Biochemist: This site on acylphosphatase puts greasy loop residues right beside a helix carrying both positive and negative charges. How does one nanobody cover the first while accommodating the second?

The target sequence is: MSEQTEDRRRAHVFVTGRVQGVFFRATTRDRAEAVGVDGWVRNLEDGRVEAVFEGTDEQVTEMVEFCHEGSPAASVEAVEVEREPPEGLSGFDVRR

The starting nanobody is: EVQLVESGGGLVQAGGSLRLSCVASGITLDDRMLAWYRQPPGNERDWVATILDDDTAYADSVKGRFTVSRDNAKNTLYLQMNSLEPEDTATYYCWDFRSRIWGQGTLVTVSS

Structural biologist: All the structures and outcomes we discuss are computed, and none has been measured. Numbering runs sequentially along each chain, with no antibody scheme. At the start, the binder's T50, L52, D55 and A57, all in CDR2, surround the target's loop residue F23. Its framework W47 covers target P72 and A73, while M33 in CDR1 and F97 in CDR3 meet the helix at T27. We compare each mutant with the parent sequence, meaning the best design so far.

Biochemist: What does L52K+R98F do to the binder?

Structural biologist: The predicted effect is strongly negative. L52 lies against target F23, and R98, in CDR3, only grazes target D30. The mutant has no reliable pose, so I cannot describe new contacts. A charged lysine beside an aromatic ring and a phenylalanine near acidic residues are both plausible liabilities.

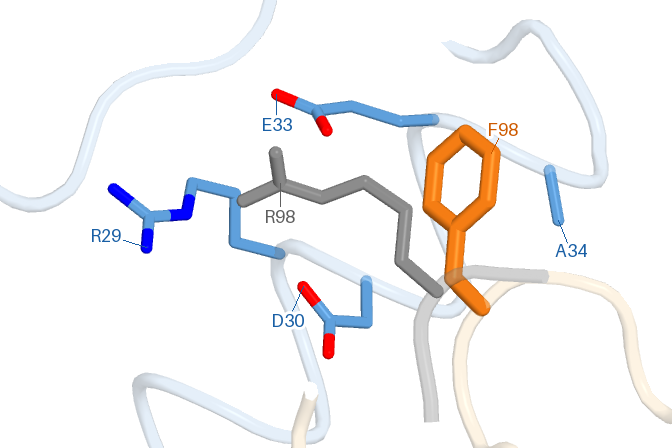
R98F is shown near target D30 and E33, with the old side chain gray, the new one orange and target residues blue. Each close-up shows one of several predicted models, with close polar atoms joined by dashes; the description keeps to bonds found in a majority of the models.

Biochemist: And L52Y+T56P, both in CDR2?

Structural biologist: That mutant is far less likely to bind, by the model, and its placement is uncertain. Tyrosine may be too bulky for the space leucine fills beside target F23. T56 hardly meets that ring, but proline could distort the loop's backbone. Either might be responsible.

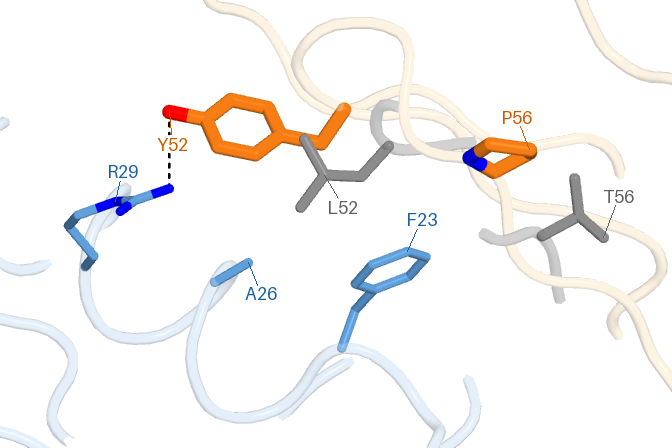
L52Y+T56P is shown with target F23, A26 and R29.

Biochemist: What about M33Q+R100M?

Structural biologist: The modelled interface improves. M33 makes nonpolar contact with target F23, A26 and T27, whereas Q33 hydrogen-bonds to T27 and D30. In CDR3, R100 holds a positive charge near target R31, while the neutral M100 lies along R31 and A34. Satisfying polar groups and relieving repulsion could both help, though I cannot divide the credit. This becomes the parent sequence, in which binder R98 also forms a salt bridge with target E33.

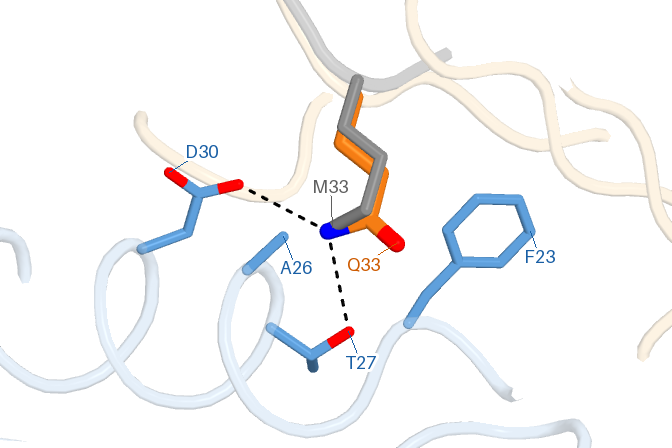
M33Q is shown with target F23, A26, T27 and D30.

Biochemist: How does A57F+M100V compare with that?

Structural biologist: It brings a large predicted loss, with no dependable pose. In the parent sequence, A57 touches target F23, and M100 reaches R31 and A34. A rigid phenyl ring might crowd the target loop, and the shorter, branched valine might fall short of the helix.

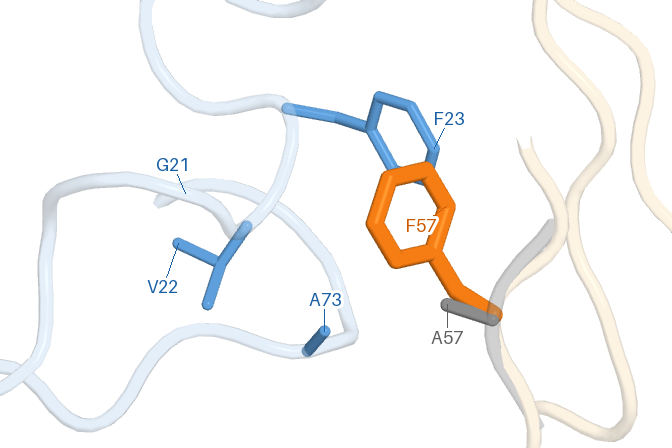
A57F is shown near target V22, F23 and A73, with the mutant laid onto the parent sequence's pose.

Biochemist: Suppose CDR3 takes F97L+R98V.

Structural biologist: The modelled interface deteriorates sharply, and the nanobody cannot be placed with confidence. F97 spans target T27, D30 and P72, linking the helix to a loop. Leucine offers no flat aromatic face for that job, and valine cannot keep R98's salt bridge to E33. Both losses may matter.

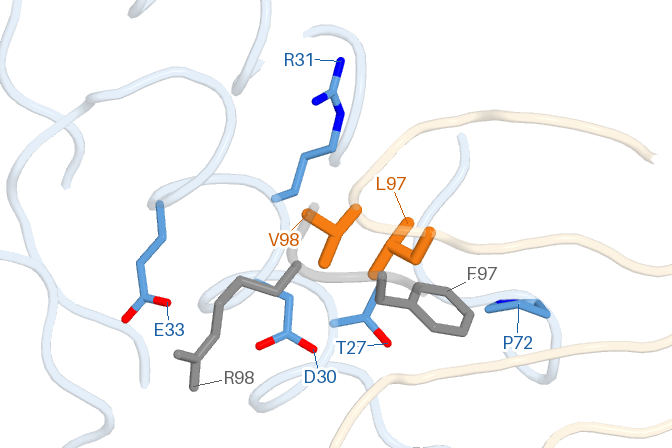
F97L+R98V is shown with target T27, D30, E33 and P72.

Biochemist: What happens with D55Y alone?

Structural biologist: It is predicted to bind worse. Aspartate and tyrosine both rest against target F23, so the contacts don't explain the difference. Offering one aromatic ring to another is no guarantee of a gain.

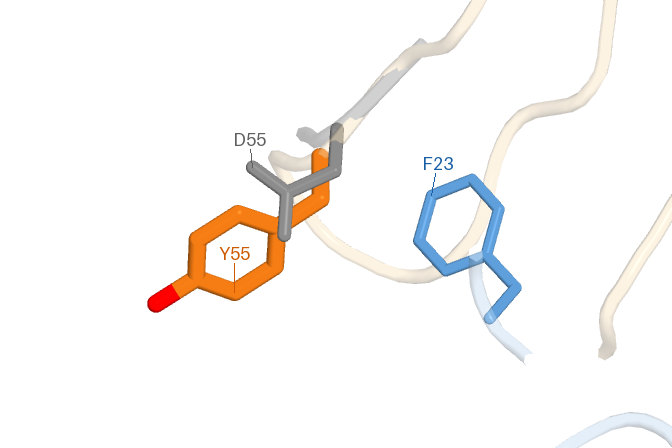
D55Y is shown beside target F23.

Biochemist: And L52I+R98S?

Structural biologist: Here the predicted effect is negative. I52 keeps leucine's contact with target F23. S98 hydrogen-bonds to target D30, but the salt bridge to E33 is gone. I suspect a short, neutral side chain is a poor exchange for a charge pair, although isoleucine's different branching could also contribute.

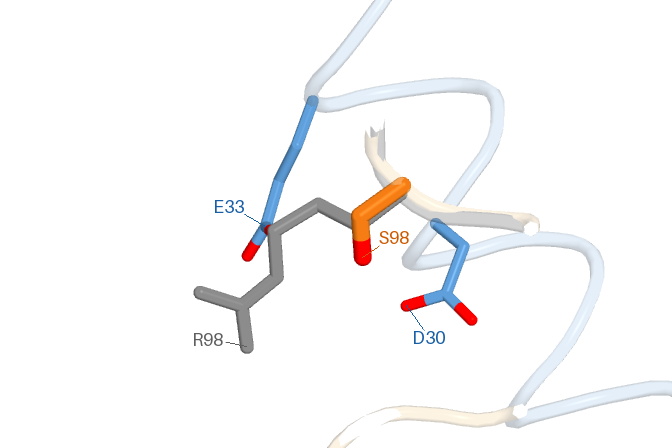
R98S is shown with target D30 and E33.

Biochemist: What is the effect of F97Y?

Structural biologist: A large predicted loss. Y97 touches target T27, D30 and P72 just as F97 does, so the contacts offer no explanation. Perhaps the added hydroxyl is awkward to accommodate there. Since this is a single mutation, it does show how sensitive the position is.

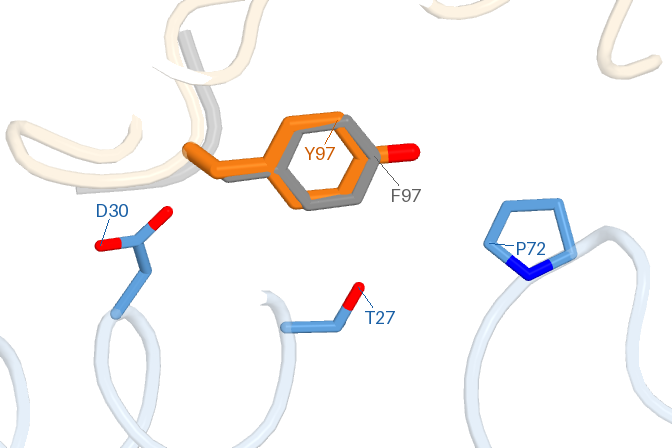
F97Y is shown with target T27, D30 and P72.

Biochemist: Back in CDR2, what about D55E+T56Y?

Structural biologist: The prediction is essentially unchanged. E55 meets target F23 as aspartate does, and Y56 only brushes it, like threonine. The larger side chains seem to be tolerated without adding anything, and the parent sequence stays as it is.

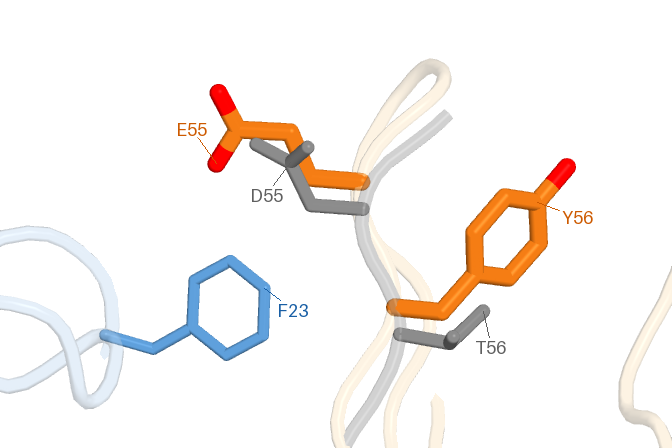
D55E+T56Y is shown beside target F23.

Biochemist: How does D55Y+F97M fare?

Structural biologist: It is predicted to bind much worse, and no trustworthy pose emerges. D55Y, next to target F23, is already unfavorable alone. The flexible methionine may add to that by replacing the ring that sits between target T27, D30 and P72.

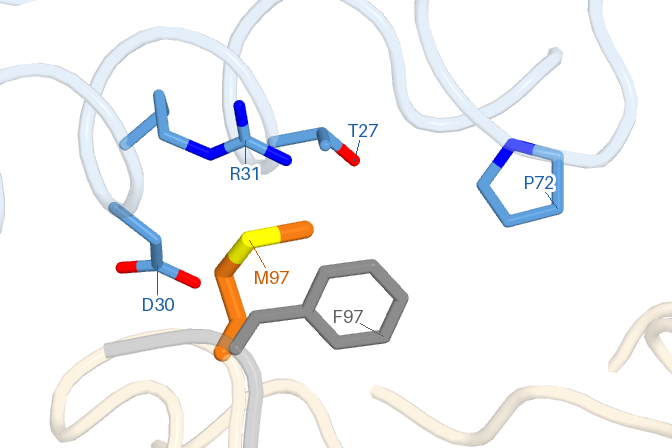
F97M is shown near target T27, D30 and P72, with the mutant laid onto the parent sequence's pose.

Biochemist: And with asparagine, as D55N+F97M?

Structural biologist: Again the modelled interface deteriorates badly, leaving the pose unresolved. Asparagine keeps roughly aspartate's shape beside target F23, so suspicion falls on the shared F97M. Still, methionine never appears there alone, and losing the charge at 55 could have its own cost.

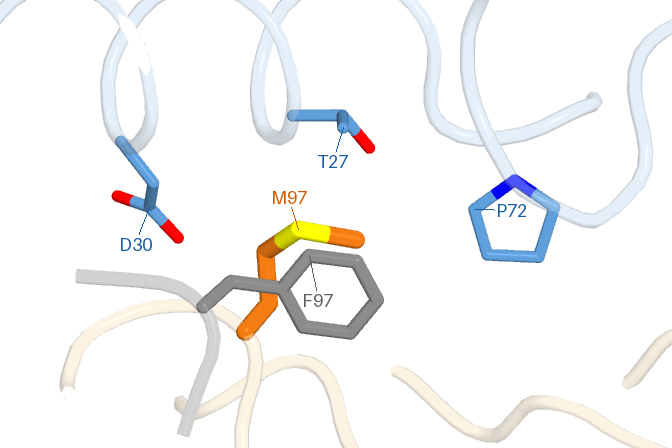
F97M is shown with target T27, D30 and P72.

Biochemist: What does A57L do?

Structural biologist: This gives a predicted gain. Alanine touches only target F23, while leucine reaches V22 as well, probably burying more of that greasy loop. Leucine can also adjust its shape more than the phenylalanine in A57F+M100V, though that mutant has a second mutation clouding the comparison. A57L joins the parent sequence.

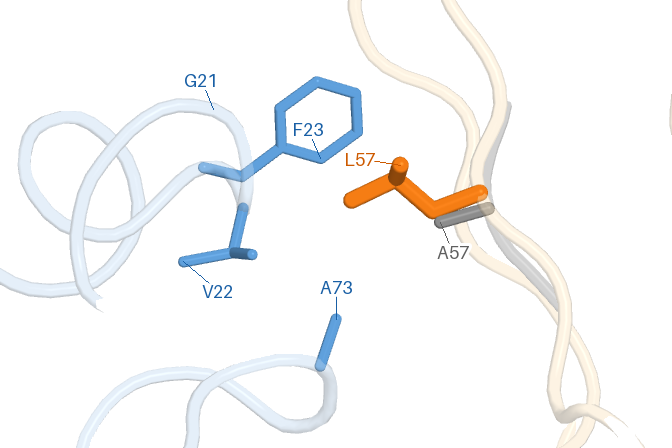
A57L is shown with target G21, V22, F23 and A73.

Biochemist: What about T28I+D31G, in CDR1?

Structural biologist: The mutant is more likely to bind, by the model. Neither position makes lasting contact with the target before or after, so the interface contacts don't account for it. An indirect effect through loop shape or charge is conceivable. Both mutations are carried forward in the parent sequence.

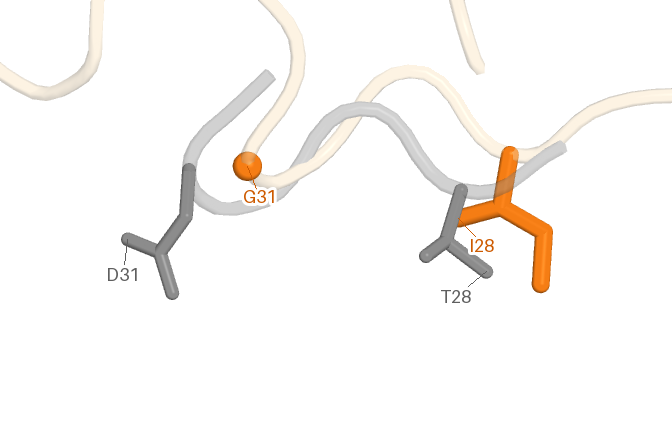
T28I+D31G is shown, with no target residue close enough to be drawn.

Biochemist: And F97T on that background?

Structural biologist: The predicted effect is negative. Threonine keeps target P72 but loses T27 and D30. Binder A35 and Y37 now meet P72, while Q33's hydrogen bond to D30 and R98's salt bridge to E33 disappear. I infer that the phenyl ring helps position its neighbors against the helix. Yet tyrosine costs more than threonine, so ring size alone cannot be the explanation.

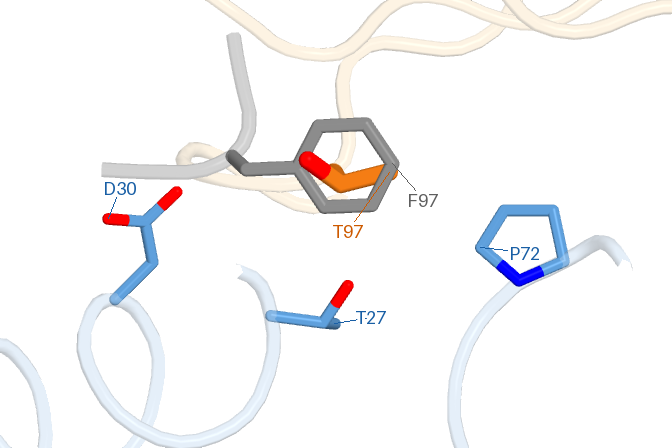
F97T is shown with target T27, D30 and P72.

Biochemist: What if L57A+M100R restores those starting residues?

Structural biologist: The predicted loss is large. A57 keeps target F23 but gives up V22. R100 still lies against target R31, but loses A34 and brings like charges together again. Binder Q33, which touches F23 in the parent sequence, loses that contact too. This fits the earlier gains, although it does not isolate position 100.

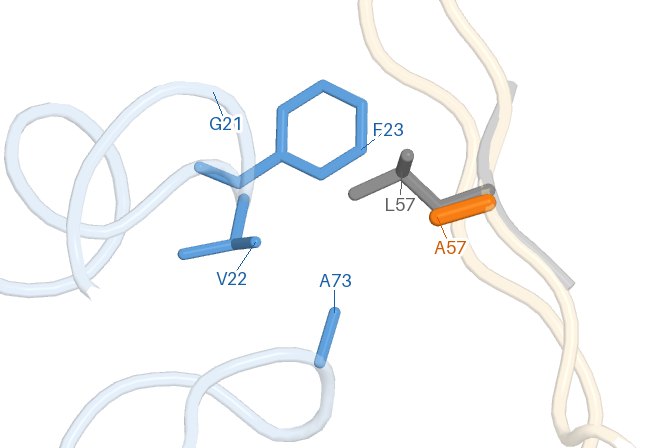
L57A is shown with target G21, V22, F23 and A73.

Biochemist: What comes of L52G?

Structural biologist: The modelled interface deteriorates. Glycine scarcely reaches target F23, where leucine sits snugly, and Q33 also loses touch with the ring. Leucine probably supplies a well-fitted part of the wall around F23, which would be consistent with the losses in the paired mutants carrying lysine, tyrosine or isoleucine.

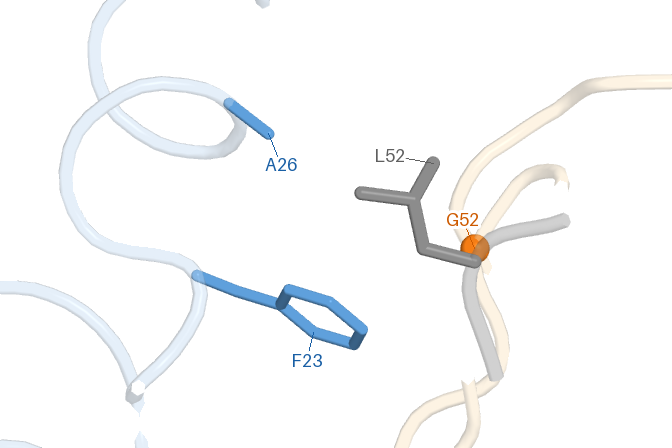
L52G is shown with target F23 and A26.

Biochemist: And L57M+F97L?

Structural biologist: By the model it is much less likely to bind, and it has no credible pose. The mutations alter both the leucine covering target V22 and F23 and the ring spanning T27, D30 and P72. Given the other results at 97, I suspect F97L, but L57M is not cleared.

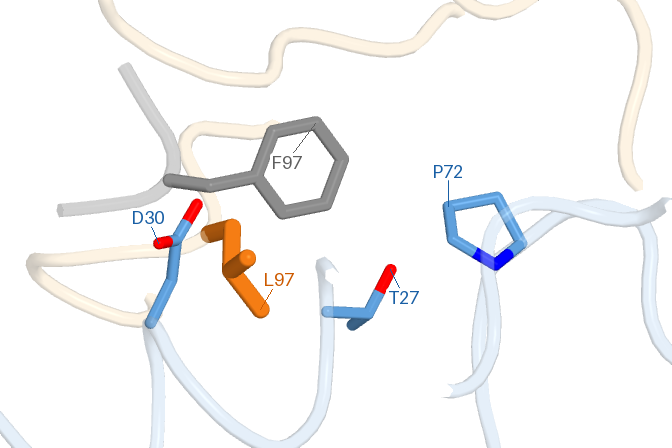
F97L is shown with target T27, D30 and P72.

Biochemist: Which design comes out best overall?

Structural biologist: The one carrying T28I+D31G+M33Q+A57L+R100M. It is predicted to bind far better than the start, and its modelled interface is confident.

Its sequence is: EVQLVESGGGLVQAGGSLRLSCVASGIILDGRQLAWYRQPPGNERDWVATILDDDTLYADSVKGRFTVSRDNAKNTLYLQMNSLEPEDTATYYCWDFRSMIWGQGTLVTVSS

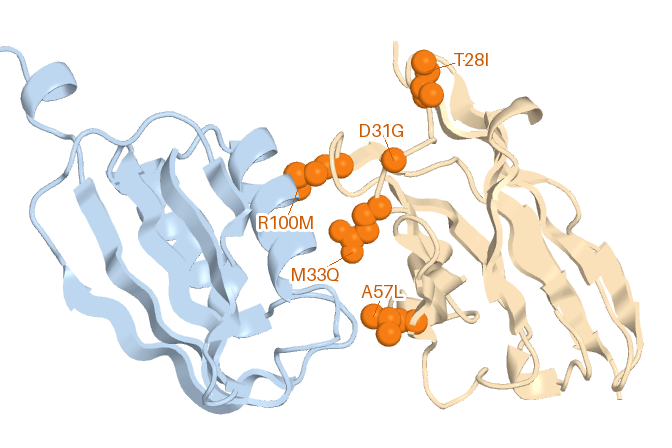
The whole final complex is shown with the target pale blue, the binder pale orange and the side chains that differ from the start as orange spheres.

Biochemist: So what does this target want from a binder?

Structural biologist: At the loops, the predictions favor close-fitting, largely nonpolar cover. Binder T50, L52, D55 and L57 enclose target F23, with leucine at 57 extending to V22. W47 covers target P72 and A73, although neither it nor T50 is varied here. Phenylalanine at 97 links P72 to the helix, and every mutant replacing it fares worse.

Along the helix, they favor matched polarity: glutamine at 33 to hydrogen-bond with target T27 and D30, arginine at 98 to pair with E33, and neutral methionine at 100 beside R31 and A34. Those preferences rest on paired mutations, as does the unexplained benefit of I28 and G31. The predictions argue against a positive charge facing target R31, stripping the side chain from 52, tyrosine at 55, and even one extra hydroxyl on the ring at 97.